User: The target is a BON domain-containing protein from Clavibacter: MTLTGAVEWQYERAAARCAIAGLTGVSAVVNDITLNQRLASTQTAGHIRAALIRNATIDAAHVHVTTAGTTVTLAGRVRSHAERQQAESTAWASPHVERVLNDIVVGR

The starting nanobody, numbered sequentially along its chain, is: QVQLQESGGGLVQPGGSLRLSCAASGTSFRLINAGWYRQAPGKERELVASIFDTGETDYAESVEGRFTISRDNVKNTLYLQMNSLKPEDTAMYYCRDFNRDSWGQGTQVTVSS

Predicted structure:
Amino acid sequence: MTLTGAVEWQYERAAARCAIAGLTGVSAVVNDITLNQRLASTQTAGHIRAALIRNATIDAAHVHVTTAGTTVTLAGRVRSHAERQQAESTAWASPHVERVLNDIVVGR
Amino acid sequence: QVQLQESGGGLVQPGGSLRLSCAASGTSFRLINAGWYRQAPGKERELVASIFDTGETDYAESVEGRFTISRDNVKNTLYLQMNSLKPEDTAMYYCRDFNRDSWGQGTQVTVSS
């Protein structure tokens, strides 16, 4: 099953996938939903990192944020899958982000 | 224009070693935040090692203790030293510049008896 269309925020795209993935008889979902276009900002990595540092549920000491245009790469190490996912959600909350590559390693 | 070229792959026996290189052309200081990825047949691409502007390195659990990432800023080259290779390390290996979201074409590593 292939999803298509355009939405403003990543959480909307993810919610569409989740709503369909649980249906009986659906074995695969291709999510081709795109985000509306955004403008890159040179301050994006700094704002995302600052937001990660303020989040008391994430140990951001070993998280690295880099940007290329509207693409954000998250890398480094966190202690839990929940922290990895919260770091990704933080990046997607930026209005200057169209793609997130989450390469954070979970481990101690 | 930045181009990344991997080299050093090949066929090696289990327990052997290989050193991968990723040469960046067009600049001597652009490989600051970078990493090595691999993709085995039928699997998702995974980050195996990364190095950052702080000098911090990180490794996937499956390669920790066996692989070492390093960077030579004079040669503008990223390296991956792979020791104690196992058949499960068989994959296409790619370097990536995180700051430019640039990828190399890949070098094949095959570990087989």
């Amino acid at each position: 099953m292939t999803l298509t269309g355009a939405v403003e925020w990543q959480y909307e795209r993810a919610a569409a996938r989740c709503a369909i993935a649980g249906l009986t008889g659906v074995s695969a979902v291709v999510n081709d939903i795109t985000l509306n276009q955004r403008l890159a900002s040179t301050q994006t990595a700094g704002h995302i990192r600052a937001a990660l540092i303020r989040n008391a549920t994430i140990d951001a000491a070993h998280v690295h944020v880099t940007t290329a245009g509207t693409t954000v790469t998250l890398a480094g190490r966190v202690r839990s899958h929940a922290e990895r996912q919260q770091a990704e959600s933080t990046a997607w909350a930026s209005p200057h982000v169209e793609r997130v590559l989450n390469d954070i390693v979970v481990g101690r | 224009q930045v181009q990344l070229q991997e080299s050093g792959g090949g066929l090696v026996q289990p327990g052997g070693s290989l050193r991968l290189s990723c040469a960046a052309s067009g600049t001597s200081f652009r490989l600051i935040n970078a990493g090595w990825y691999r993709q085995a047949p039928g699997k998702e691409r995974e980050l195996v090692a990364s190095i950052f502007d702080t000098g911090e390195t990180d490794y996937a659990e499956s390669v920790e203790g066996r692989f070492t990432i390093s960077r030579d800023n004079v040669k503008n080259t990223l390296y991956l030293q792979m020791n104690s290779l196992k058949p499960e390390d068989t994959a296409m290996y790619y370097c990536r510049d995180f700051n430019r979201d640039s990828w190399g074409q890949g070098t094949q590593v095959t570990v087989s008896s």

Advisor: The structures and the effects of each swap are inferred from predictions, not measured.

User: Imagine a candidate with binder swaps Y59E and R96K. Y59 grazes target R77 and V105, while R96 hydrogen-bonds to target T73 and salt-bridges to D103. How would its affinity compare?

Advisor: Predicted affinity is lower than the starting design's, with no reliable pose. Lysine may not reproduce arginine's two-way link, though either swap could be responsible.

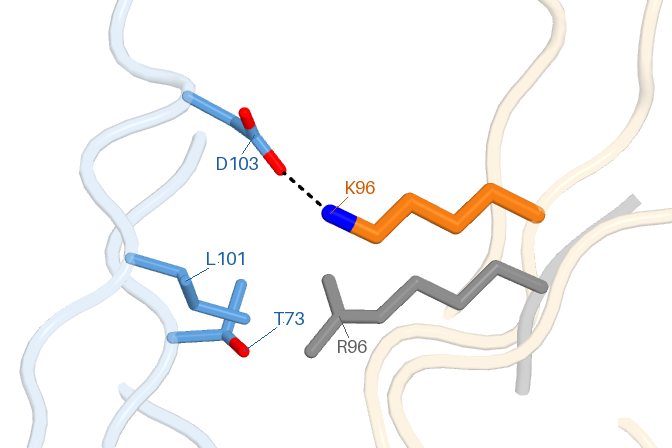
R96K is shown near target T73, L101 and D103, with the old side chain gray, the new one orange and target residues blue. Each close-up shows one of several predicted models, with close polar atoms joined by dashes; the discussion ignores those that don't recur across predictions.

User: Binder E56, in CDR2, hydrogen-bonds to target H62 and H64. Is binding increased, decreased or unchanged by E56K?

Advisor: Decreased, in the prediction. No clear pose emerges, probably because lysine cannot accept hydrogen bonds from the histidines.

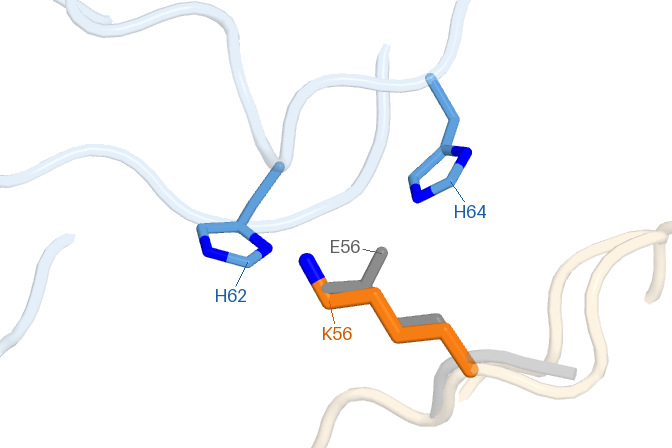
E56K is overlaid on the earlier pose beside target H62 and H64.

User: What would you expect from F52I with R96T? Binder F52, in CDR2, rests against target H64, A75 and G76, and R96 links target T73 and D103.

Advisor: Expect weaker binding, likely. The placement is uncertain, but losing both an aromatic ring and a positive charge could remove two anchors.

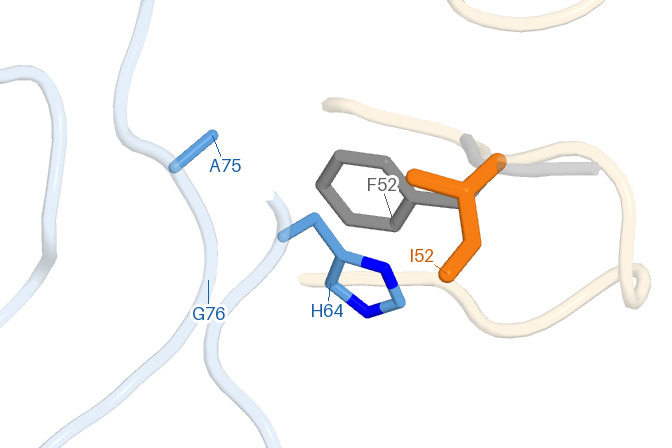
F52I is overlaid on the earlier pose near target H64, A75 and G76.

User: Does F52G with R100G damage binding? Binder F52 covers target H64, A75 and G76, while R100 in CDR3 brushes target A68.

Advisor: It does; predicted binding suffers. There is no dependable pose, and glycine presumably leaves the ring's patch uncovered, although R100G may contribute.

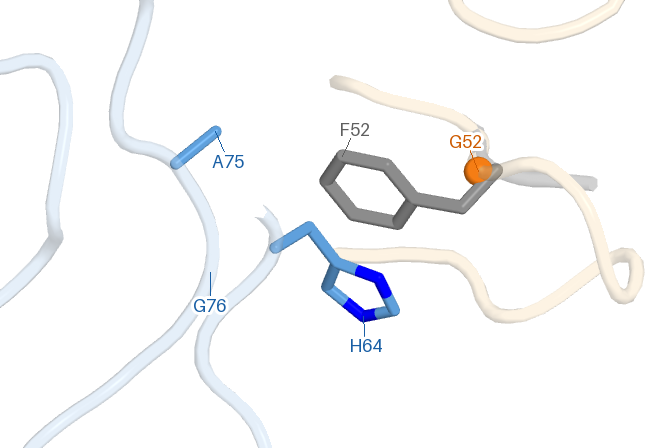
F52G is placed on the earlier pose by target H64, A75 and G76.

User: Quick check on T57I with F98M: gain, loss or wash? Binder T57 has no steady target contact, and F98 in CDR3 lies against target T66 and T73.

Advisor: A predicted gain, so both swaps enter the running best. M98 touches the same threonines, and I57 still has no lasting partner. Flexible methionine may fit these strands better, but the contacts neither explain the gain nor assign credit.

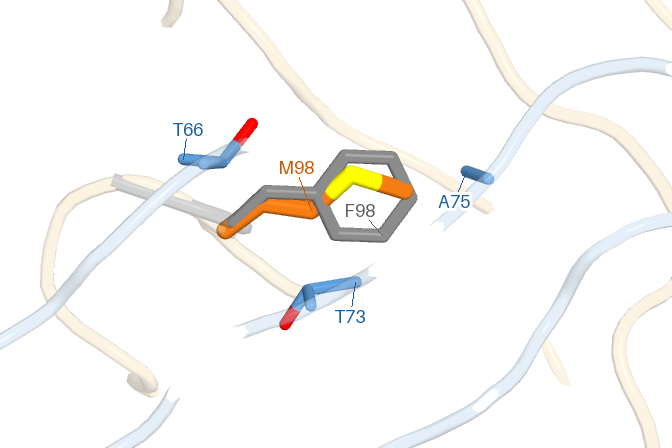
F98M is shown with target T66, T73 and A75.

User: Does F52W with D58G strengthen the binder's hold? F52 meets target H64, A75 and G76, while binder D58 touches target G76 and salt-bridges to R77.

Advisor: No, modelled binding gets weaker. W52 contacts target H64, T66 and A75, and G58 makes no steady contact. Binder E56 loses its packing against target H62, and binder R96 loses its T73 packing and D103 salt bridge. The larger ring, the glycine or both may shift the interface.

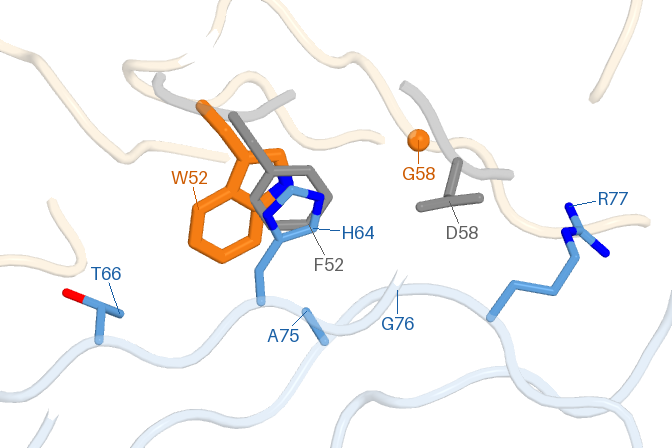
F52W and D58G are shown with target H64, T66, A75, G76 and R77.

User: Imagine the running best with only F52G, at the ring covering target H64, A75 and G76. How would affinity compare?

Advisor: Predicted affinity is far lower, with no trustworthy pose. This single swap suggests that the ring's packing is a major anchor.

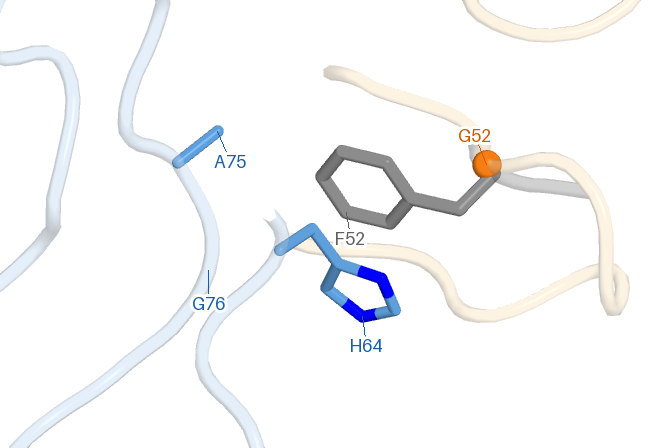
F52G is superimposed on the earlier pose beside target H64, A75 and G76.

User: Classify the effect of N33S with D58L. Binder N33, in CDR1, grazes target T66, and D58 contacts target G76 and R77.

Advisor: Predicted binding is roughly unchanged, so the running best stays. S33 still grazes T66, and L58 keeps G76 without the salt bridge. Binder F52, E56 and R96 lose packing against target G76, H62 and T73, respectively. The R77 bridge appears dispensable.

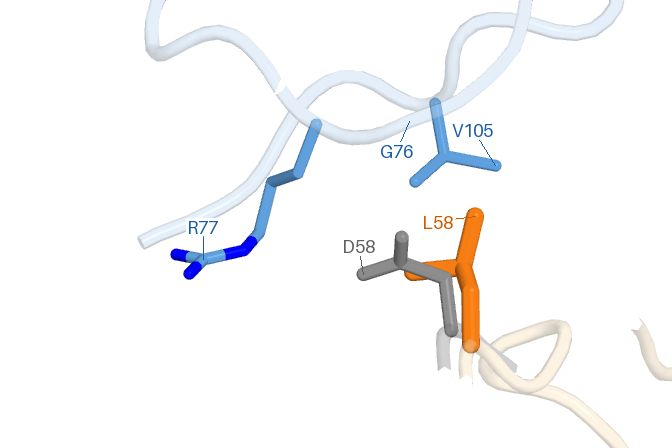
D58L is shown with target G76, R77 and V105.

User: What would you expect from F52I with R96K? Binder F52 sits on target H64, A75 and G76, and R96 holds target T73 and D103.

Advisor: Expect much weaker binding. No convincing pose emerges. Hydrophobicity and charge are preserved, so side-chain shape probably matters at one or both positions.

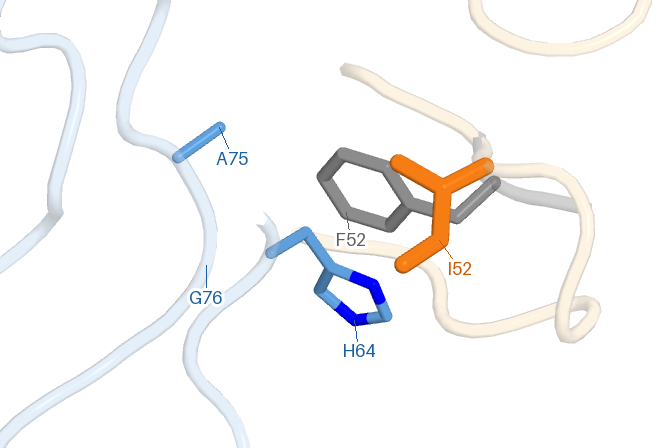
F52I is superimposed on the earlier pose by target H64, A75 and G76.

User: Assess whether N33K with F52H damages binding. Binder N33 skims target T66, and F52 covers target H64, A75 and G76.

Advisor: It does; computed binding suffers badly, and the pose is unresolved. Histidine may be too polar to replace phenylalanine, or lysine may crowd T66.

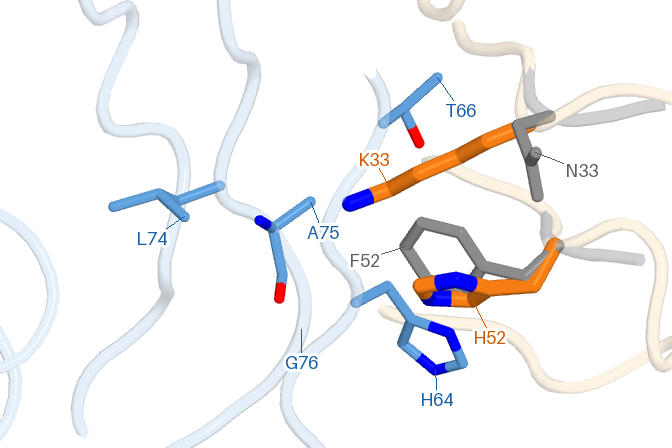
F52H and N33K are overlaid on the earlier pose near target H64, T66, A75 and G76.

User: N33I with N99V: gain, loss or wash? Binder N33 lightly touches target T66, and N99 in CDR3 brushes target T66, T67 and A68.

Advisor: A large predicted loss, without a reliable pose. Such faint contacts do not readily explain it, though branched, nonpolar side chains may sit poorly by the threonine hydroxyls.

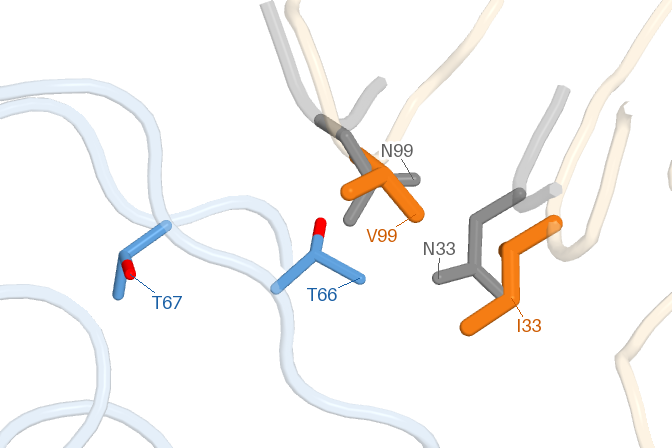
N99V and N33I are shown with target T66 and T67.

User: Binder E56 lies against and hydrogen-bonds to target H62 and H64. Does E56I strengthen the hold?

Advisor: No, predicted binding gets far weaker, and the placement is unclear. Like lysine, isoleucine offers no side-chain acceptor, suggesting that these histidines need a hydrogen-bonding partner.

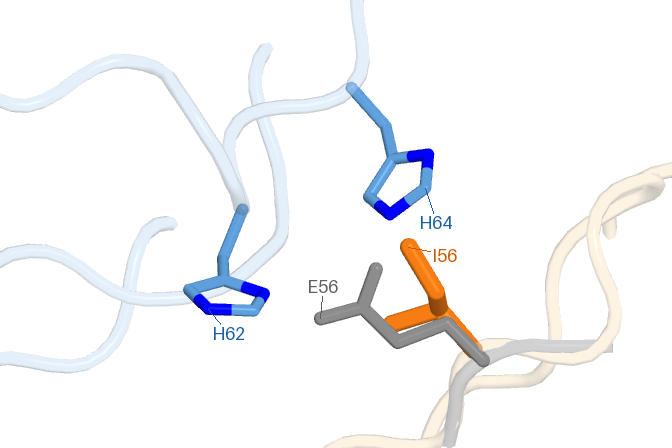
E56I is placed on the earlier pose beside target H62 and H64.

User: Imagine a candidate with F52N and E56T. Binder F52 contacts target H64, A75 and G76, and E56 bonds to target H62 and H64. How would affinity compare?

Advisor: Computed affinity is far below the running best's, with no dependable pose. Asparagine lacks the ring and threonine may not reach the histidines, but their effects cannot be separated.

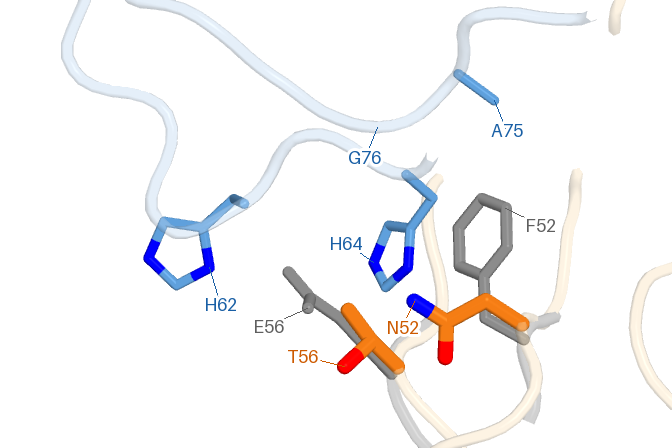
F52N and E56T are overlaid on the earlier pose near target H62, H64, A75 and G76.

User: Classify F52L alone, again at the binder ring that meets target H64, A75 and G76.

Advisor: Predicted binding is sharply decreased. No credible pose results. Leucine is hydrophobic too, so this patch seems to prefer phenylalanine's broad, flat face.

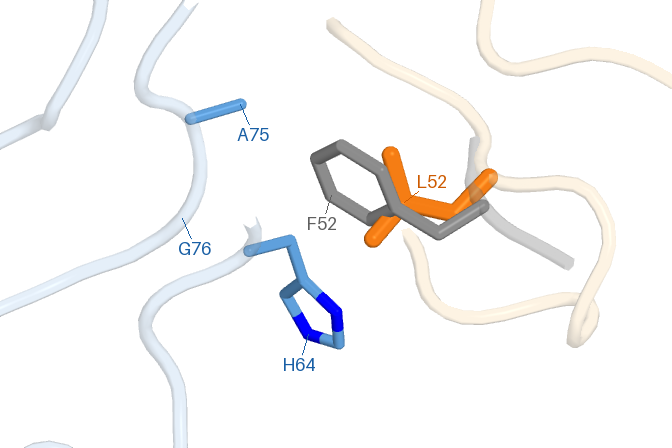
F52L is shown with target H64, A75 and G76.

User: What would you expect from I32K with N33D in CDR1? Binder I32 has no steady target contact, and N33 grazes target T66.

Advisor: Expect stronger binding, probably, and both swaps join the running best. D33 hydrogen-bonds to T66, K32 makes no lasting contact, and binder M98 picks up target A75. A carboxylate plausibly suits the threonine, though K32 could help indirectly.

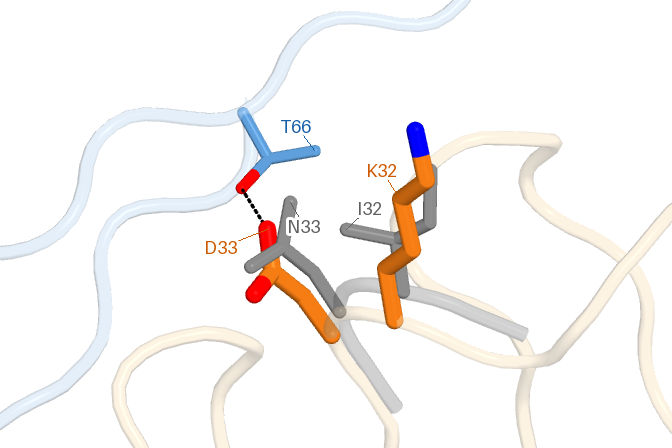
N33D and I32K are shown with target T66.

User: Assess whether D58V damages binding. Binder D58, in CDR2, rests on target G76 and salt-bridges to R77.

Advisor: It doesn't; predicted binding improves, and the swap is kept. V58 gives up the bridge, retains G76 and adds target V105. That hydrophobic contact, which neither glycine nor leucine makes in the paired swaps, may outweigh the lost charge pair.

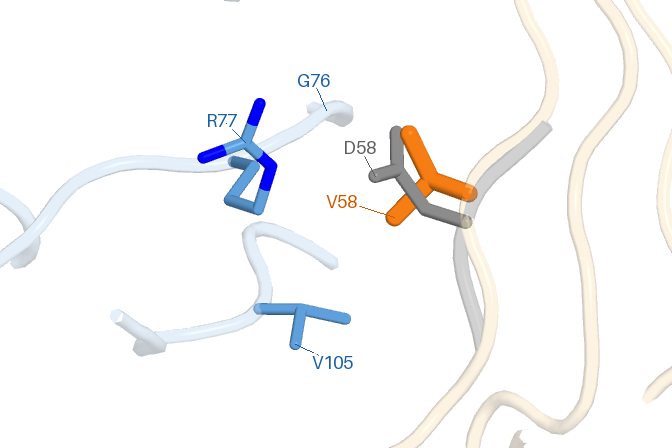
D58V is shown with target G76, R77 and V105.

User: Which design is best overall?

Advisor: The one carrying I32K, N33D, T57I, D58V and F98M. Its predicted binding is far better than the starting design's, though confidence in the interface is moderate. Its sequence is: QVQLQESGGGLVQPGGSLRLSCAASGTSFRLKDAGWYRQAPGKERELVASIFDTGEIVYAESVEGRFTISRDNVKNTLYLQMNSLKPEDTAMYYCRDMNRDSWGQGTQVTVSS

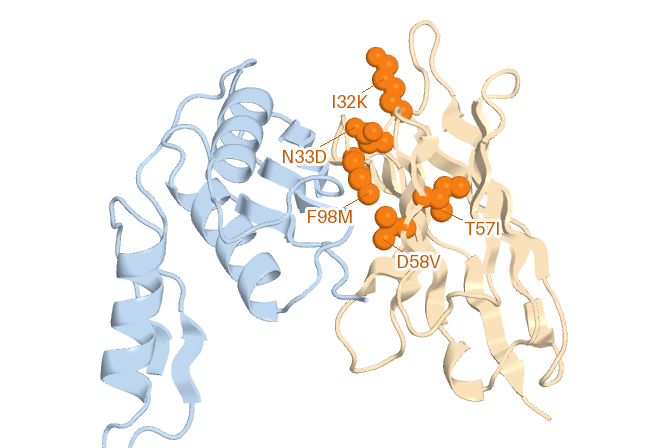
The final complex shows the target pale blue and the binder pale orange, with changed side chains as orange spheres.

User: What does this target want from a binder?

Advisor: The predictions most clearly favor a phenyl ring at binder position 52, over target H64, A75 and G76, and a glutamate at 56 to hydrogen-bond with target H62 and H64. At 58, they favor compact, hydrophobic valine against target G76 and V105.

With support only from paired swaps, they also favor binder R96 linking target T73 and D103, binder D33 bonding to target T66, and binder M98 lying across both threonines. Binder Y37 and L47 contact target D103, and binder D101 pairs with target R99, but these positions are untested. So is binder R45, whose positive charge sits near that same arginine.

The predictions argue against shrinking F52 or removing E56's carboxylate. Even conservative swaps deserve caution, since every candidate containing F52W or R96K fares worse.